# Substitutions in a minibinder against an Hpt domain-containing protein

The target is an Hpt domain-containing protein from Xanthomonadales, possibly represented here by a single domain.

Target sequence: MNGVDSRLAELGARYQASLPIKRASVELAWQSLRAEASDPVRLESLQRVVHRIAGSAASYGYEEIGALASQVDEGLEALRHLDVARRNVASIDATLSALAPLFERLIDALARGCGPSPPIKRTH

Starting minibinder: MSESERDEEERFDELESEQARIVADYRRDGFLSEENYERLERLIARAAEDGDDELAELLKEILKEFRR

This is the structural model for those sequences.
Amino acid sequence: MNGVDSRLAELGARYQASLPIKRASVELAWQSLRAEASDPVRLESLQRVVHRIAGSAASYGYEEIGALASQVDEGLEALRHLDVARRNVASIDATLSALAPLFERLIDALARGCGPSPPIKRTH
Amino acid sequence: MSESERDEEERFDELESEQARIVADYRRDGFLSEENYERLERLIARAAEDGDDELAELLKEILKEFRR
Repeated sequence: MNGVDSRLAELGARYQASLPIKRASVELAWQSLRAEASDPVRLESLQRVVHRIAGSAASYGYEEIGALASQVDEGLEALRHLDVARRNVASIDATLSALAPLFERLIDALARGCGPSPPIKRTH
Repeated sequence: MSESERDEEERFDELESEQARIVADYRRDGFLSEENYERLERLIARAAEDGDDELAELLKEILKEFRR
């Protein structure tokens, strides 16, 4: 292959090596937020990890991971913008419960992505 | 809260997302825009500053390949 494609594949390998760490971070931040659902610091921490995945995964060929991370990120953003009067434990907990299946799918997809990374290819 | 922890998190997020943007744009276009050349130069400097000499050299090799 050409030298650009070879070097970009090396970047992709570095990204693939980070996926186990990303999965662990998502799991820990999610569990932390569920333990204190109204804590804005925990929400910010979780969203930061998810947002980073959403902004990067598809570029390296991890389309499912990227799509799931984007959906979770949107859900967390909606939670961050809840009106203060509507921001109660029951409402926050209901929102997080609705997001739980997406988190489970994201974590599972991250676990599957720890295998061989898709090749980075240029058309033409 | 720690300023140092926030700064480190922001740098890490920025470094990874900027690499991903270069990769995505190259996959889409087959070349790099002038903005992405400038981004790549910044990434080389950031990797070296972080002490990640391996990444810095890899990014330098990528830049050389694009300028051929």

All structures and effects on binding described here are computed rather than measured.

## The first helix and its neighbours

The first candidate carries Glu16→Arg and Tyr26→His. Binder Glu16 lies against target Tyr15 and forms salt bridges with Lys22 and Arg52, while binder Tyr26 rests on target Val4 and Leu8 and hydrogen-bonds to Asp5. The candidate is a much poorer predicted binder than the start, with no reliable docked structure. Arginine probably repels the basic side chains that glutamate attracts, and histidine offers less hydrophobic surface than tyrosine.

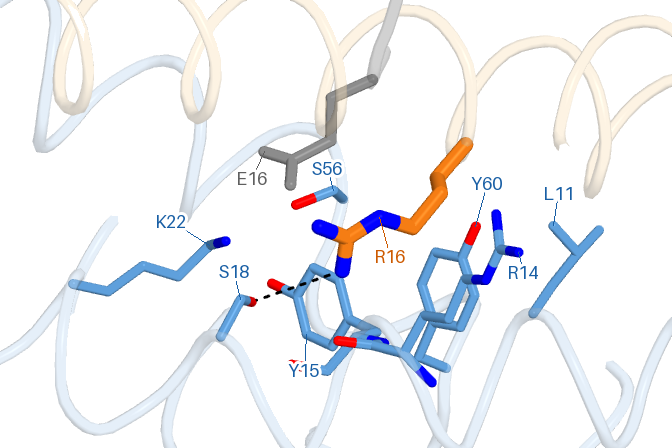
Glu16→Arg near target Tyr15 and Lys22, with the old side chain gray, the new one orange and target residues blue. Dashes in these pictures mark polar contacts in a single prediction; the description keeps to bonds found in a majority of the models.

Gln19→Glu, Leu59→Lys and Ile62→Tyr are tried together. All three original residues face target Leu11: Gln19 grazes it and Tyr60, Leu59 packs against it, and Ile62 also reaches Arg7 and Leu8. This is a much poorer predicted binder, and its placement is uncertain. Bringing charge and a hydroxyl onto a hydrophobic patch may be costly, though the effects cannot be separated.

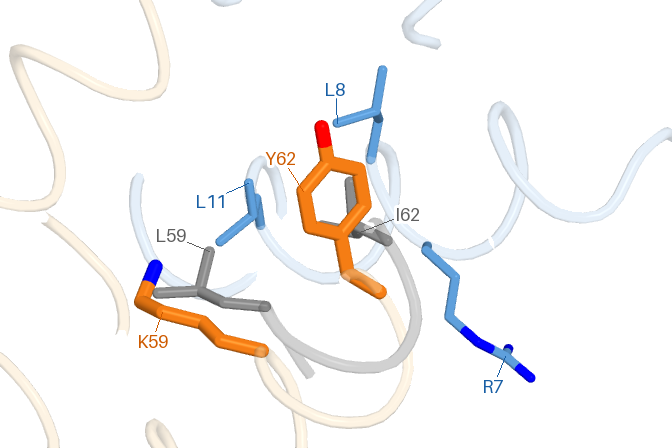
Ile62→Tyr and Leu59→Lys overlaid on the earlier pose, beside target Arg7, Leu8 and Leu11.

Next come Ala20→Arg, Ala24→Leu and Glu61→Tyr. Binder Ala20 sits on target Ser56 and makes a backbone hydrogen bond to Ser59, Ala24 touches that same Ser59, and Glu61 lies along target Arg7. A much poorer predicted binder results, again without a dependable pose. The close approach at position 20 may leave no room for arginine.

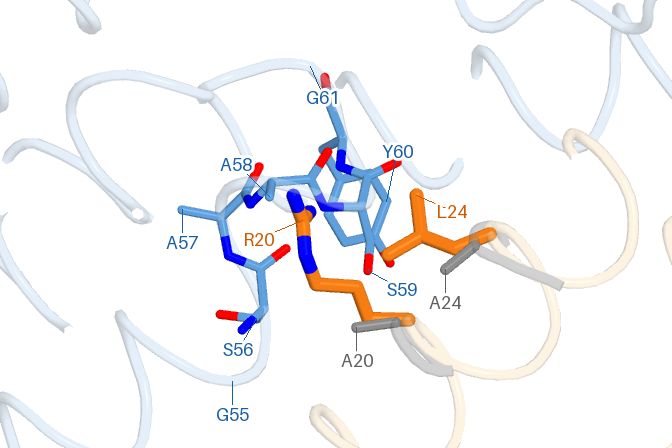
Ala20→Arg and Ala24→Leu overlaid on the earlier pose, against target Gly55 to Gly61.

Asp13→Glu is paired with Asp50→Leu. Binder Asp13 packs on target Arg52 and pairs with its charge, whereas Asp50, in the second helix, has no persistent target contact. The candidate is a better predicted binder and becomes the running best. Glu13 keeps Arg52 and adds a salt bridge to target Arg48, although binder Glu9 and Phe12 stop packing on these arginines. The longer acid's reach is a plausible cause, but Leu50, still out of contact, could act indirectly.

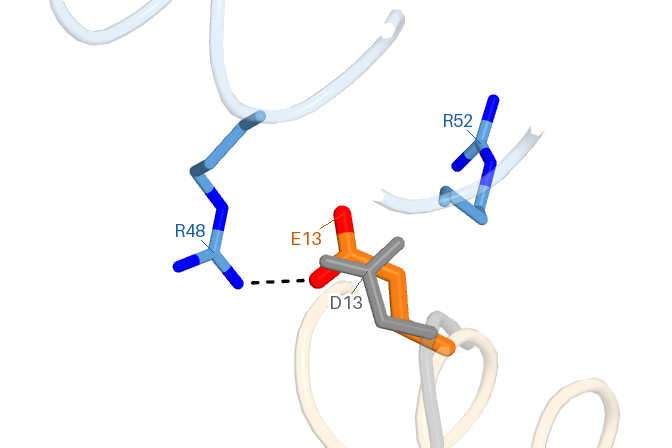
Asp13→Glu beside target Arg48 and Arg52.

## Around target Ser59 and the basic patch

The next candidate combines Glu16→Tyr, Arg27→Asn and Leu58→Asn. Glu16 holds its target Lys22 and Arg52 partners, Arg27 hydrogen-bonds to the backbone of target Ala58 and Ser59, and Leu58 covers target Arg7, Glu10 and Leu11. It is a much poorer predicted binder than the running best and has no convincing pose. Charge pairing, reach and hydrophobic cover are all reduced, and any of these could matter.

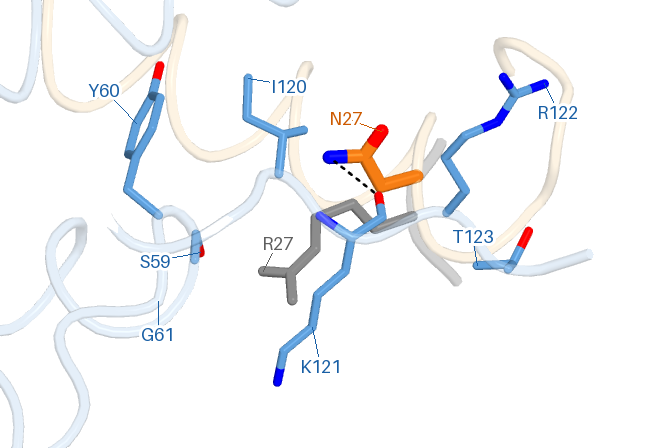
Arg27→Asn near target Ser59, Tyr60 and Ile120 to Thr123.

Ser17→Asp, Ala24→Arg and Arg27→Lys all fall in the first helix. Ser17 has no steady partner, Ala24 rests on target Ser59, and Arg27 bonds to the target backbone there. Together they give a better predicted binder, and all three are carried forward. Asp17 forms a salt bridge with target Arg52, Lys27 retains the bond to the Ser59 backbone, and Arg24 only brushes Ser59. Binder Val23 now packs on that serine, and Glu13 gains a backbone hydrogen bond to Arg52. The added charge pair is an attractive explanation, though it is not tested alone.

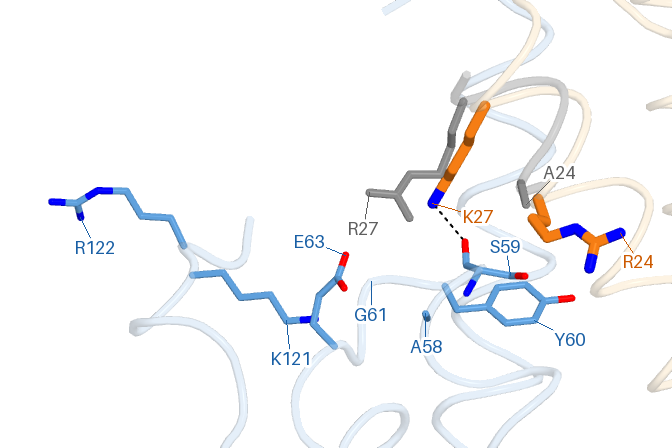
Arg27→Lys and Ala24→Arg near target Ala58, Ser59 and Tyr60.

Glu16→Phe, Glu61→Asp and Glu65→Ser alter three acids. Glu16 pairs with target Lys22 and Arg52, Glu61 packs and pairs with target Arg7, and Glu65 lies over target Gly3 and Val4. The outcome is a much poorer predicted binder. Phe16 contacts target Arg14, Tyr15 and Ser18, Asp61 keeps only the salt bridge, and Ser65 scarcely reaches Val4. Binder Glu10 and Glu13 pick up target Arg52 and Lys22 respectively, but these replacement salt bridges apparently do not compensate.

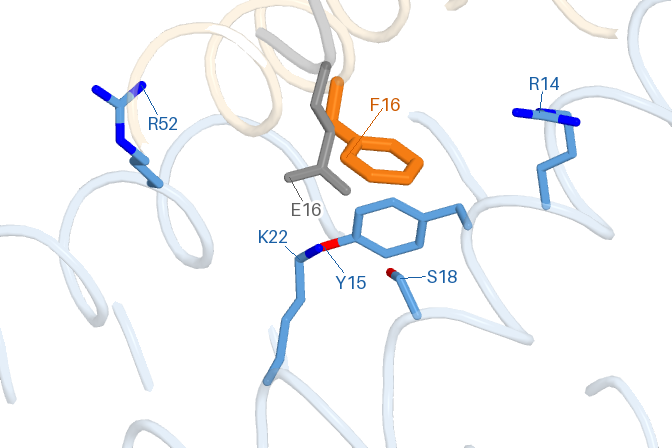
Glu16→Phe among target Arg14, Tyr15, Ser18, Lys22 and Arg52.

Another candidate carries Glu13→Asp, Asp17→Gly and Leu58→Ile. Glu13 and Asp17 both engage target Arg52, while Leu58 packs on target Glu10 and Leu11. It proves a poorer predicted binder. Asp13 pairs with Arg52 and Ile58 extends to target Arg7, but Gly17 has no partner, and binder Ile62 leaves target Leu8. Glycine may be the liability, since it removes a charge and tends to destabilize helices.

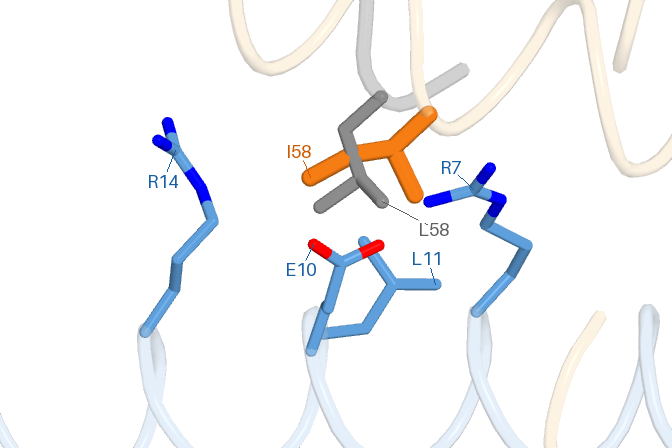
Leu58→Ile beside target Arg7, Glu10, Leu11 and Arg14.

Glu13→Asp is also tried with Gln19→His and Leu59→Ala. Glu13 lies on target Arg52, Gln19 packs against target Leu11, and Leu59 touches Leu11 lightly. This combination is a much poorer predicted binder. Asp13 again pairs with Arg52, His19 trades Leu11 for packing and a hydrogen bond with target Tyr60, and Ala59 falls out of contact. Uncovering Leu11 may outweigh the new bond.

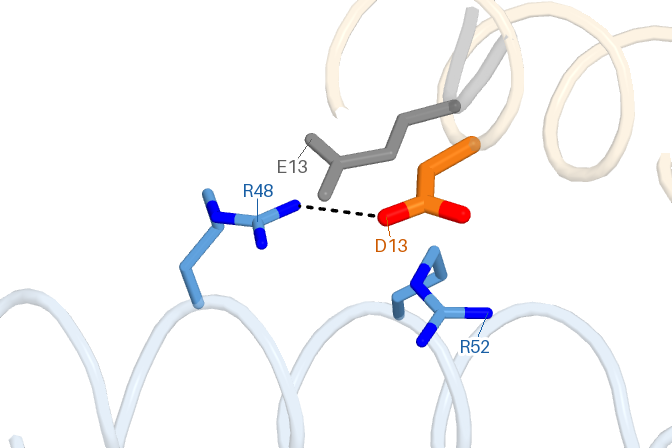
Glu13→Asp beside target Arg48 and Arg52.

Glu13→Met, Glu16→Lys and Leu58→Tyr follow. The glutamates face target Arg52, with Glu16 also reaching Tyr15 and Lys22, and Leu58 lies on target Glu10 and Leu11. The candidate is a much poorer predicted binder that cannot be docked with confidence. Removing one acid and reversing the other's charge probably spoils the match to the basic patch.

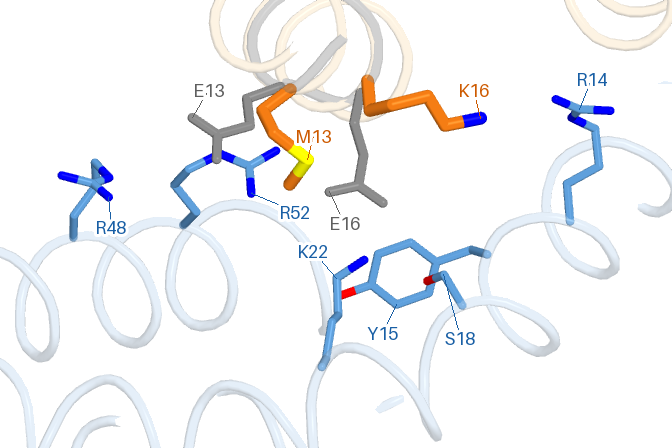
Glu16→Lys and Glu13→Met overlaid on the earlier pose, near target Lys22, Arg48 and Arg52.

## The third helix and the Leu11 patch

Glu16→Arg is now combined with Leu55→Pro. Glu16 is paired with target Lys22 and Arg52, and Leu55 packs along target Arg14. The pair makes a much poorer predicted binder, with no settled pose. Besides the likely repulsion at position 16, proline lacks a backbone amide hydrogen and may distort the third helix.

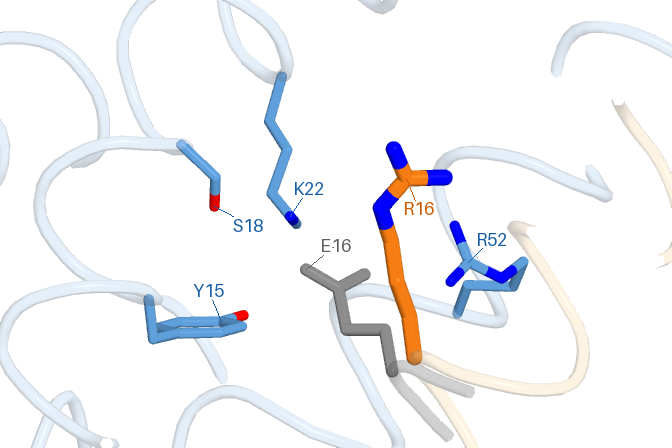
Glu16→Arg overlaid on the earlier pose, near target Tyr15, Ser18, Lys22 and Arg52.

Glu16→Val, Lys27→Ser and Leu59→Trp replace, respectively, the acid at target Lys22 and Arg52, the donor to the target Ser59 backbone and a light contact with target Leu11. The result is a much poorer predicted binder whose position is unresolved. Valine cannot form salt bridges, serine may be too short, and tryptophan may crowd the space between the helices.

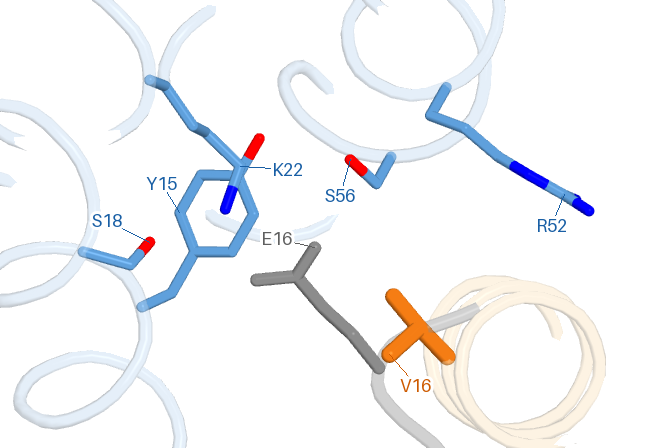
Glu16→Val near target Tyr15, Lys22 and Arg52.

A further candidate has Glu16→Tyr, Val23→Thr and Leu58→Phe. Glu16 meets target Tyr15, Lys22 and Arg52, Val23 packs on target Ser59 and Tyr60, and Leu58 on target Glu10 and Leu11. It too is a much poorer predicted binder without a trustworthy pose. Basic, aromatic and aliphatic replacements of Glu16 have all accompanied large losses, which suggests a need for its negative charge, although it is never changed alone.

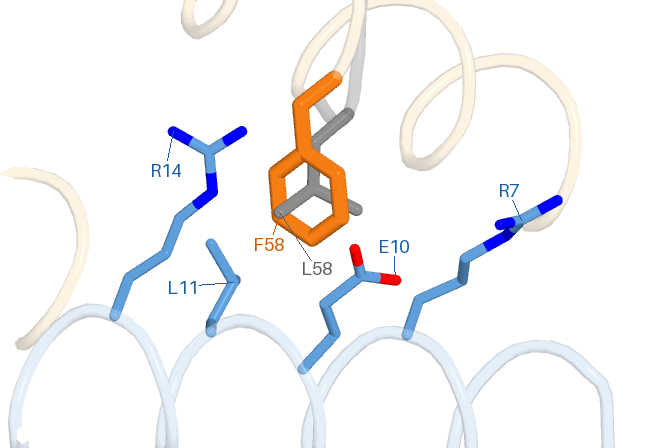
Leu58→Phe beside target Arg7, Glu10, Leu11 and Arg14.

Glu54→Arg and Leu55→Met both concern target Arg14, with which Glu54 forms a salt bridge and against which Leu55 packs. The candidate is a much poorer predicted binder. Arg54 switches to target Glu10 and Met55 touches both Leu11 and Arg14, while binder Glu61 loses its salt bridge to target Arg7 and Ile62 loses target Leu8. A positive charge near Arg14 may be unfavourable even when it finds another partner.

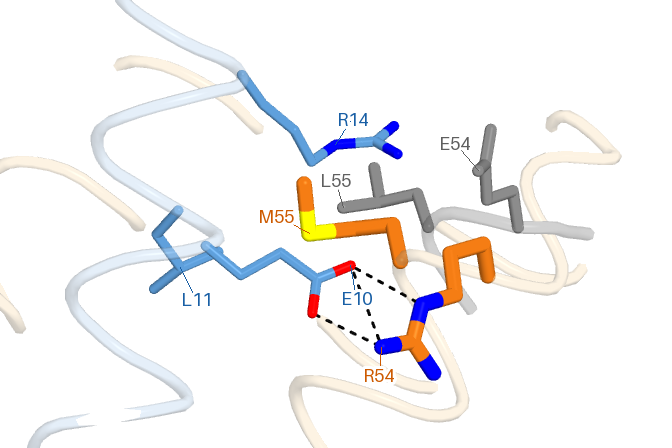
Leu55→Met and Glu54→Arg beside target Glu10, Leu11 and Arg14.

## Around target Leu8, Ser59 and Tyr60

Val23→Ile, Lys27→Thr and Leu59→Met are made together. Val23 rests on target Ser59 and Tyr60, Lys27 bonds to the Ser59 backbone, and Leu59 skims target Leu11. This yields a much poorer predicted binder. Ile23 additionally reaches target Ile120, and Thr27 turns to target Lys121, Arg122 and Thr123, while Met59 loses contact and binder Ile62 leaves target Leu8. Contacts with the target's possibly flexible tail seem a poor exchange for those on its helices.

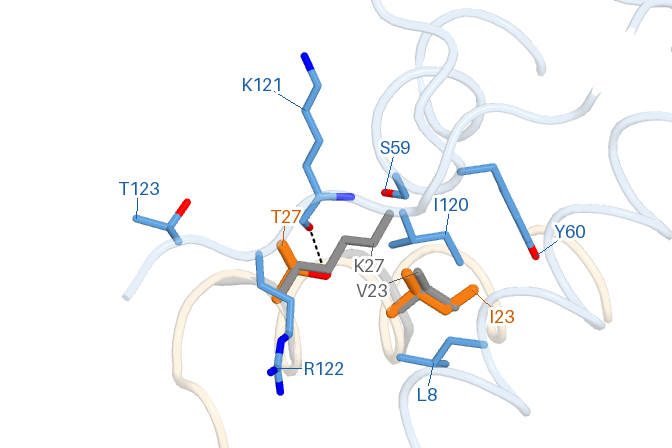
Val23→Ile and Lys27→Thr near target Ser59, Tyr60 and Ile120 to Thr123.

The next candidate carries Gln19→Glu, Leu58→Ile and Ile62→Phe. Gln19 packs on target Leu11, Leu58 on target Glu10 and Leu11, and Ile62 on target Arg7 and Leu8. It is a better predicted binder and takes over as the running best. Glu19 hydrogen-bonds to target Tyr60 while keeping Leu11, Ile58 adds Arg7, and Phe62 retains the isoleucine's partners. Binder Ala20, Val23 and Leu59 now pack on target Tyr60, Leu8 and Leu11 respectively, though Glu61 loses its salt bridge. Closer hydrophobic packing probably helps. Glu19 and Ile58 each appeared in a poorer candidate earlier, so their value may depend on the accompanying substitutions.

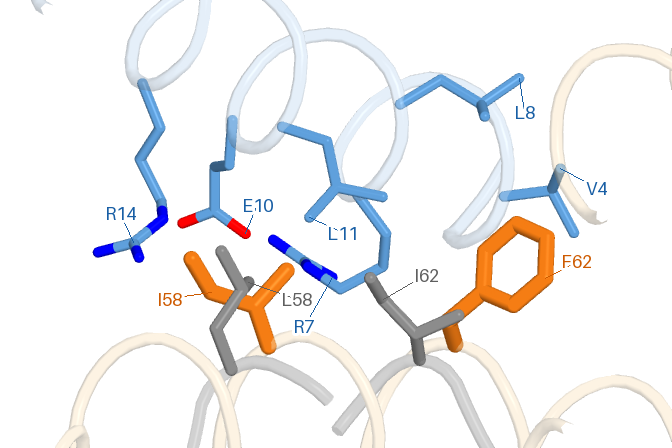
Leu58→Ile and Ile62→Phe against target Arg7, Leu8, Glu10 and Leu11.

Ala20→Leu is combined with Phe62→Tyr and Phe66→Leu. Ala20 nestles against target Ser56 and Tyr60, with backbone hydrogen bonds to Ser59 and Tyr60. Phe62 covers target Arg7 and Leu8, and Phe66 covers target Val4. A much poorer predicted binder emerges. Tyr62 and Leu66 keep these partners, but Leu20 retains only Ser56, and binder Glu16 loses target Tyr15 and Lys22. Bulk at position 20 may push the first helix away, consistent with the earlier arginine there.

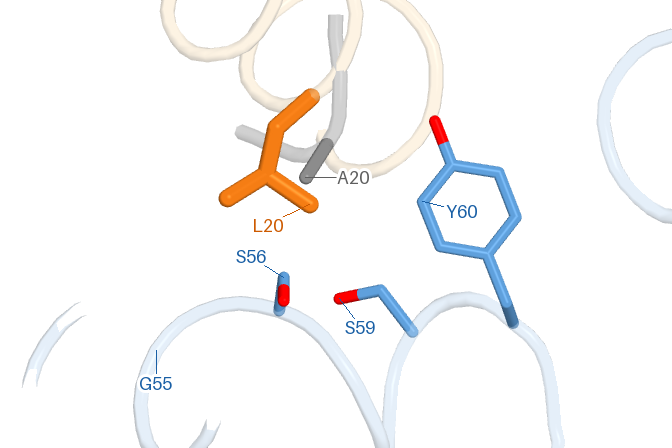
Ala20→Leu against target Gly55, Ser56, Ser59 and Tyr60.

Glu10→Leu, Leu55→Glu and Phe62→Lys are tested together. Binder Glu10 only grazes target Arg48, Leu55 lies along target Arg14, and Phe62 sits on target Arg7 and Leu8. The candidate is a much poorer predicted binder, and no firm pose is found. Charges replace hydrophobic side chains at positions 55 and 62, and Lys62 would probably suit neither Leu8 nor the positive Arg7.

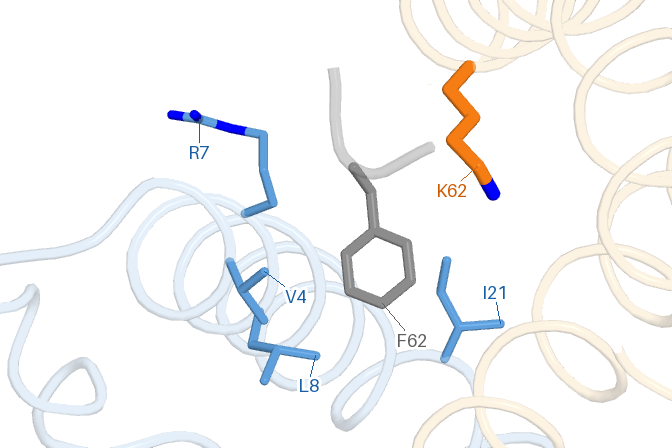
Phe62→Lys overlaid on the earlier pose, near target Val4, Arg7, Leu8 and Ile21.

Arg6→Glu and Arg24→Ser affect the periphery, where binder Arg6 has no lasting target contact and Arg24 just reaches target Ser59. This is a poorer predicted binder. Glu6 remains out of contact and Ser24 still brushes Ser59, so the contacts do not explain the decline.

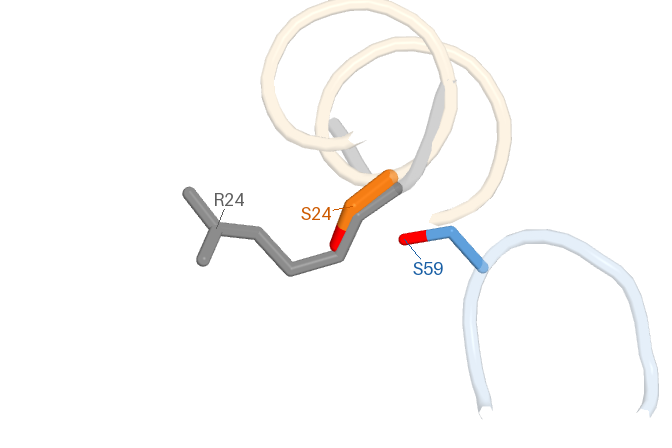
Arg24→Ser beside target Ser59.

## The interface as a whole

The best design overall carries Asp13→Glu, Ser17→Asp, Gln19→Glu, Ala24→Arg, Arg27→Lys, Asp50→Leu, Leu58→Ile and Ile62→Phe. It is a much better predicted binder than the start, and its interface is modelled with confidence.

Final minibinder: MSESERDEEERFEELEDEEARIVRDYKRDGFLSEENYERLERLIARAAELGDDELAEILKEFLKEFRR

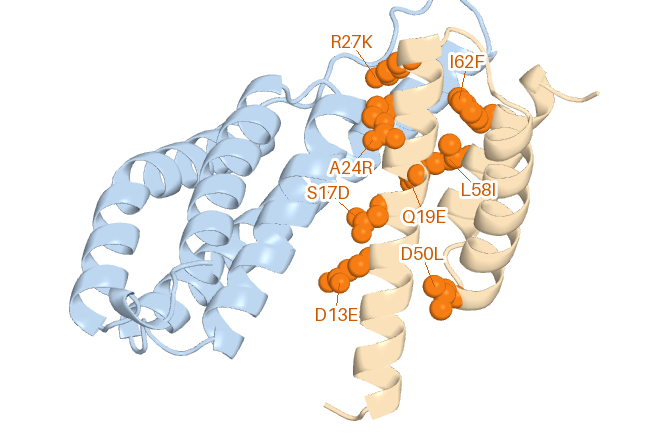
The final complex, with the target pale blue, the binder pale orange and side chains that differ from the start as orange spheres.

Because substitutions come in groups, the preferences at individual positions remain inferences. The predictions favour acids at binder positions 13, 16 and 17, facing target Lys22, Arg48 and Arg52, and support keeping Asp52 and Glu54 beside target Arg14. They favour a small residue at binder position 20, where the helix meets target Ser56, Ser59 and Tyr60. Nearby, binder Glu19 bonds to target Tyr60, and a long donor at position 27 reaches the target Ser59 backbone.

Target Val4, Leu8 and Leu11, with the stems of Arg7 and Arg14, are best matched by hydrophobic side chains: binder Val23, Tyr26, Leu55, Ile58, Leu59, Phe62 and Phe66. The predictions disfavour losing the charge at position 16, placing positive residues against the target's basic ones, enlarging position 20, introducing charge at positions 55, 59 or 62, and putting glycine or proline into the contacting helices.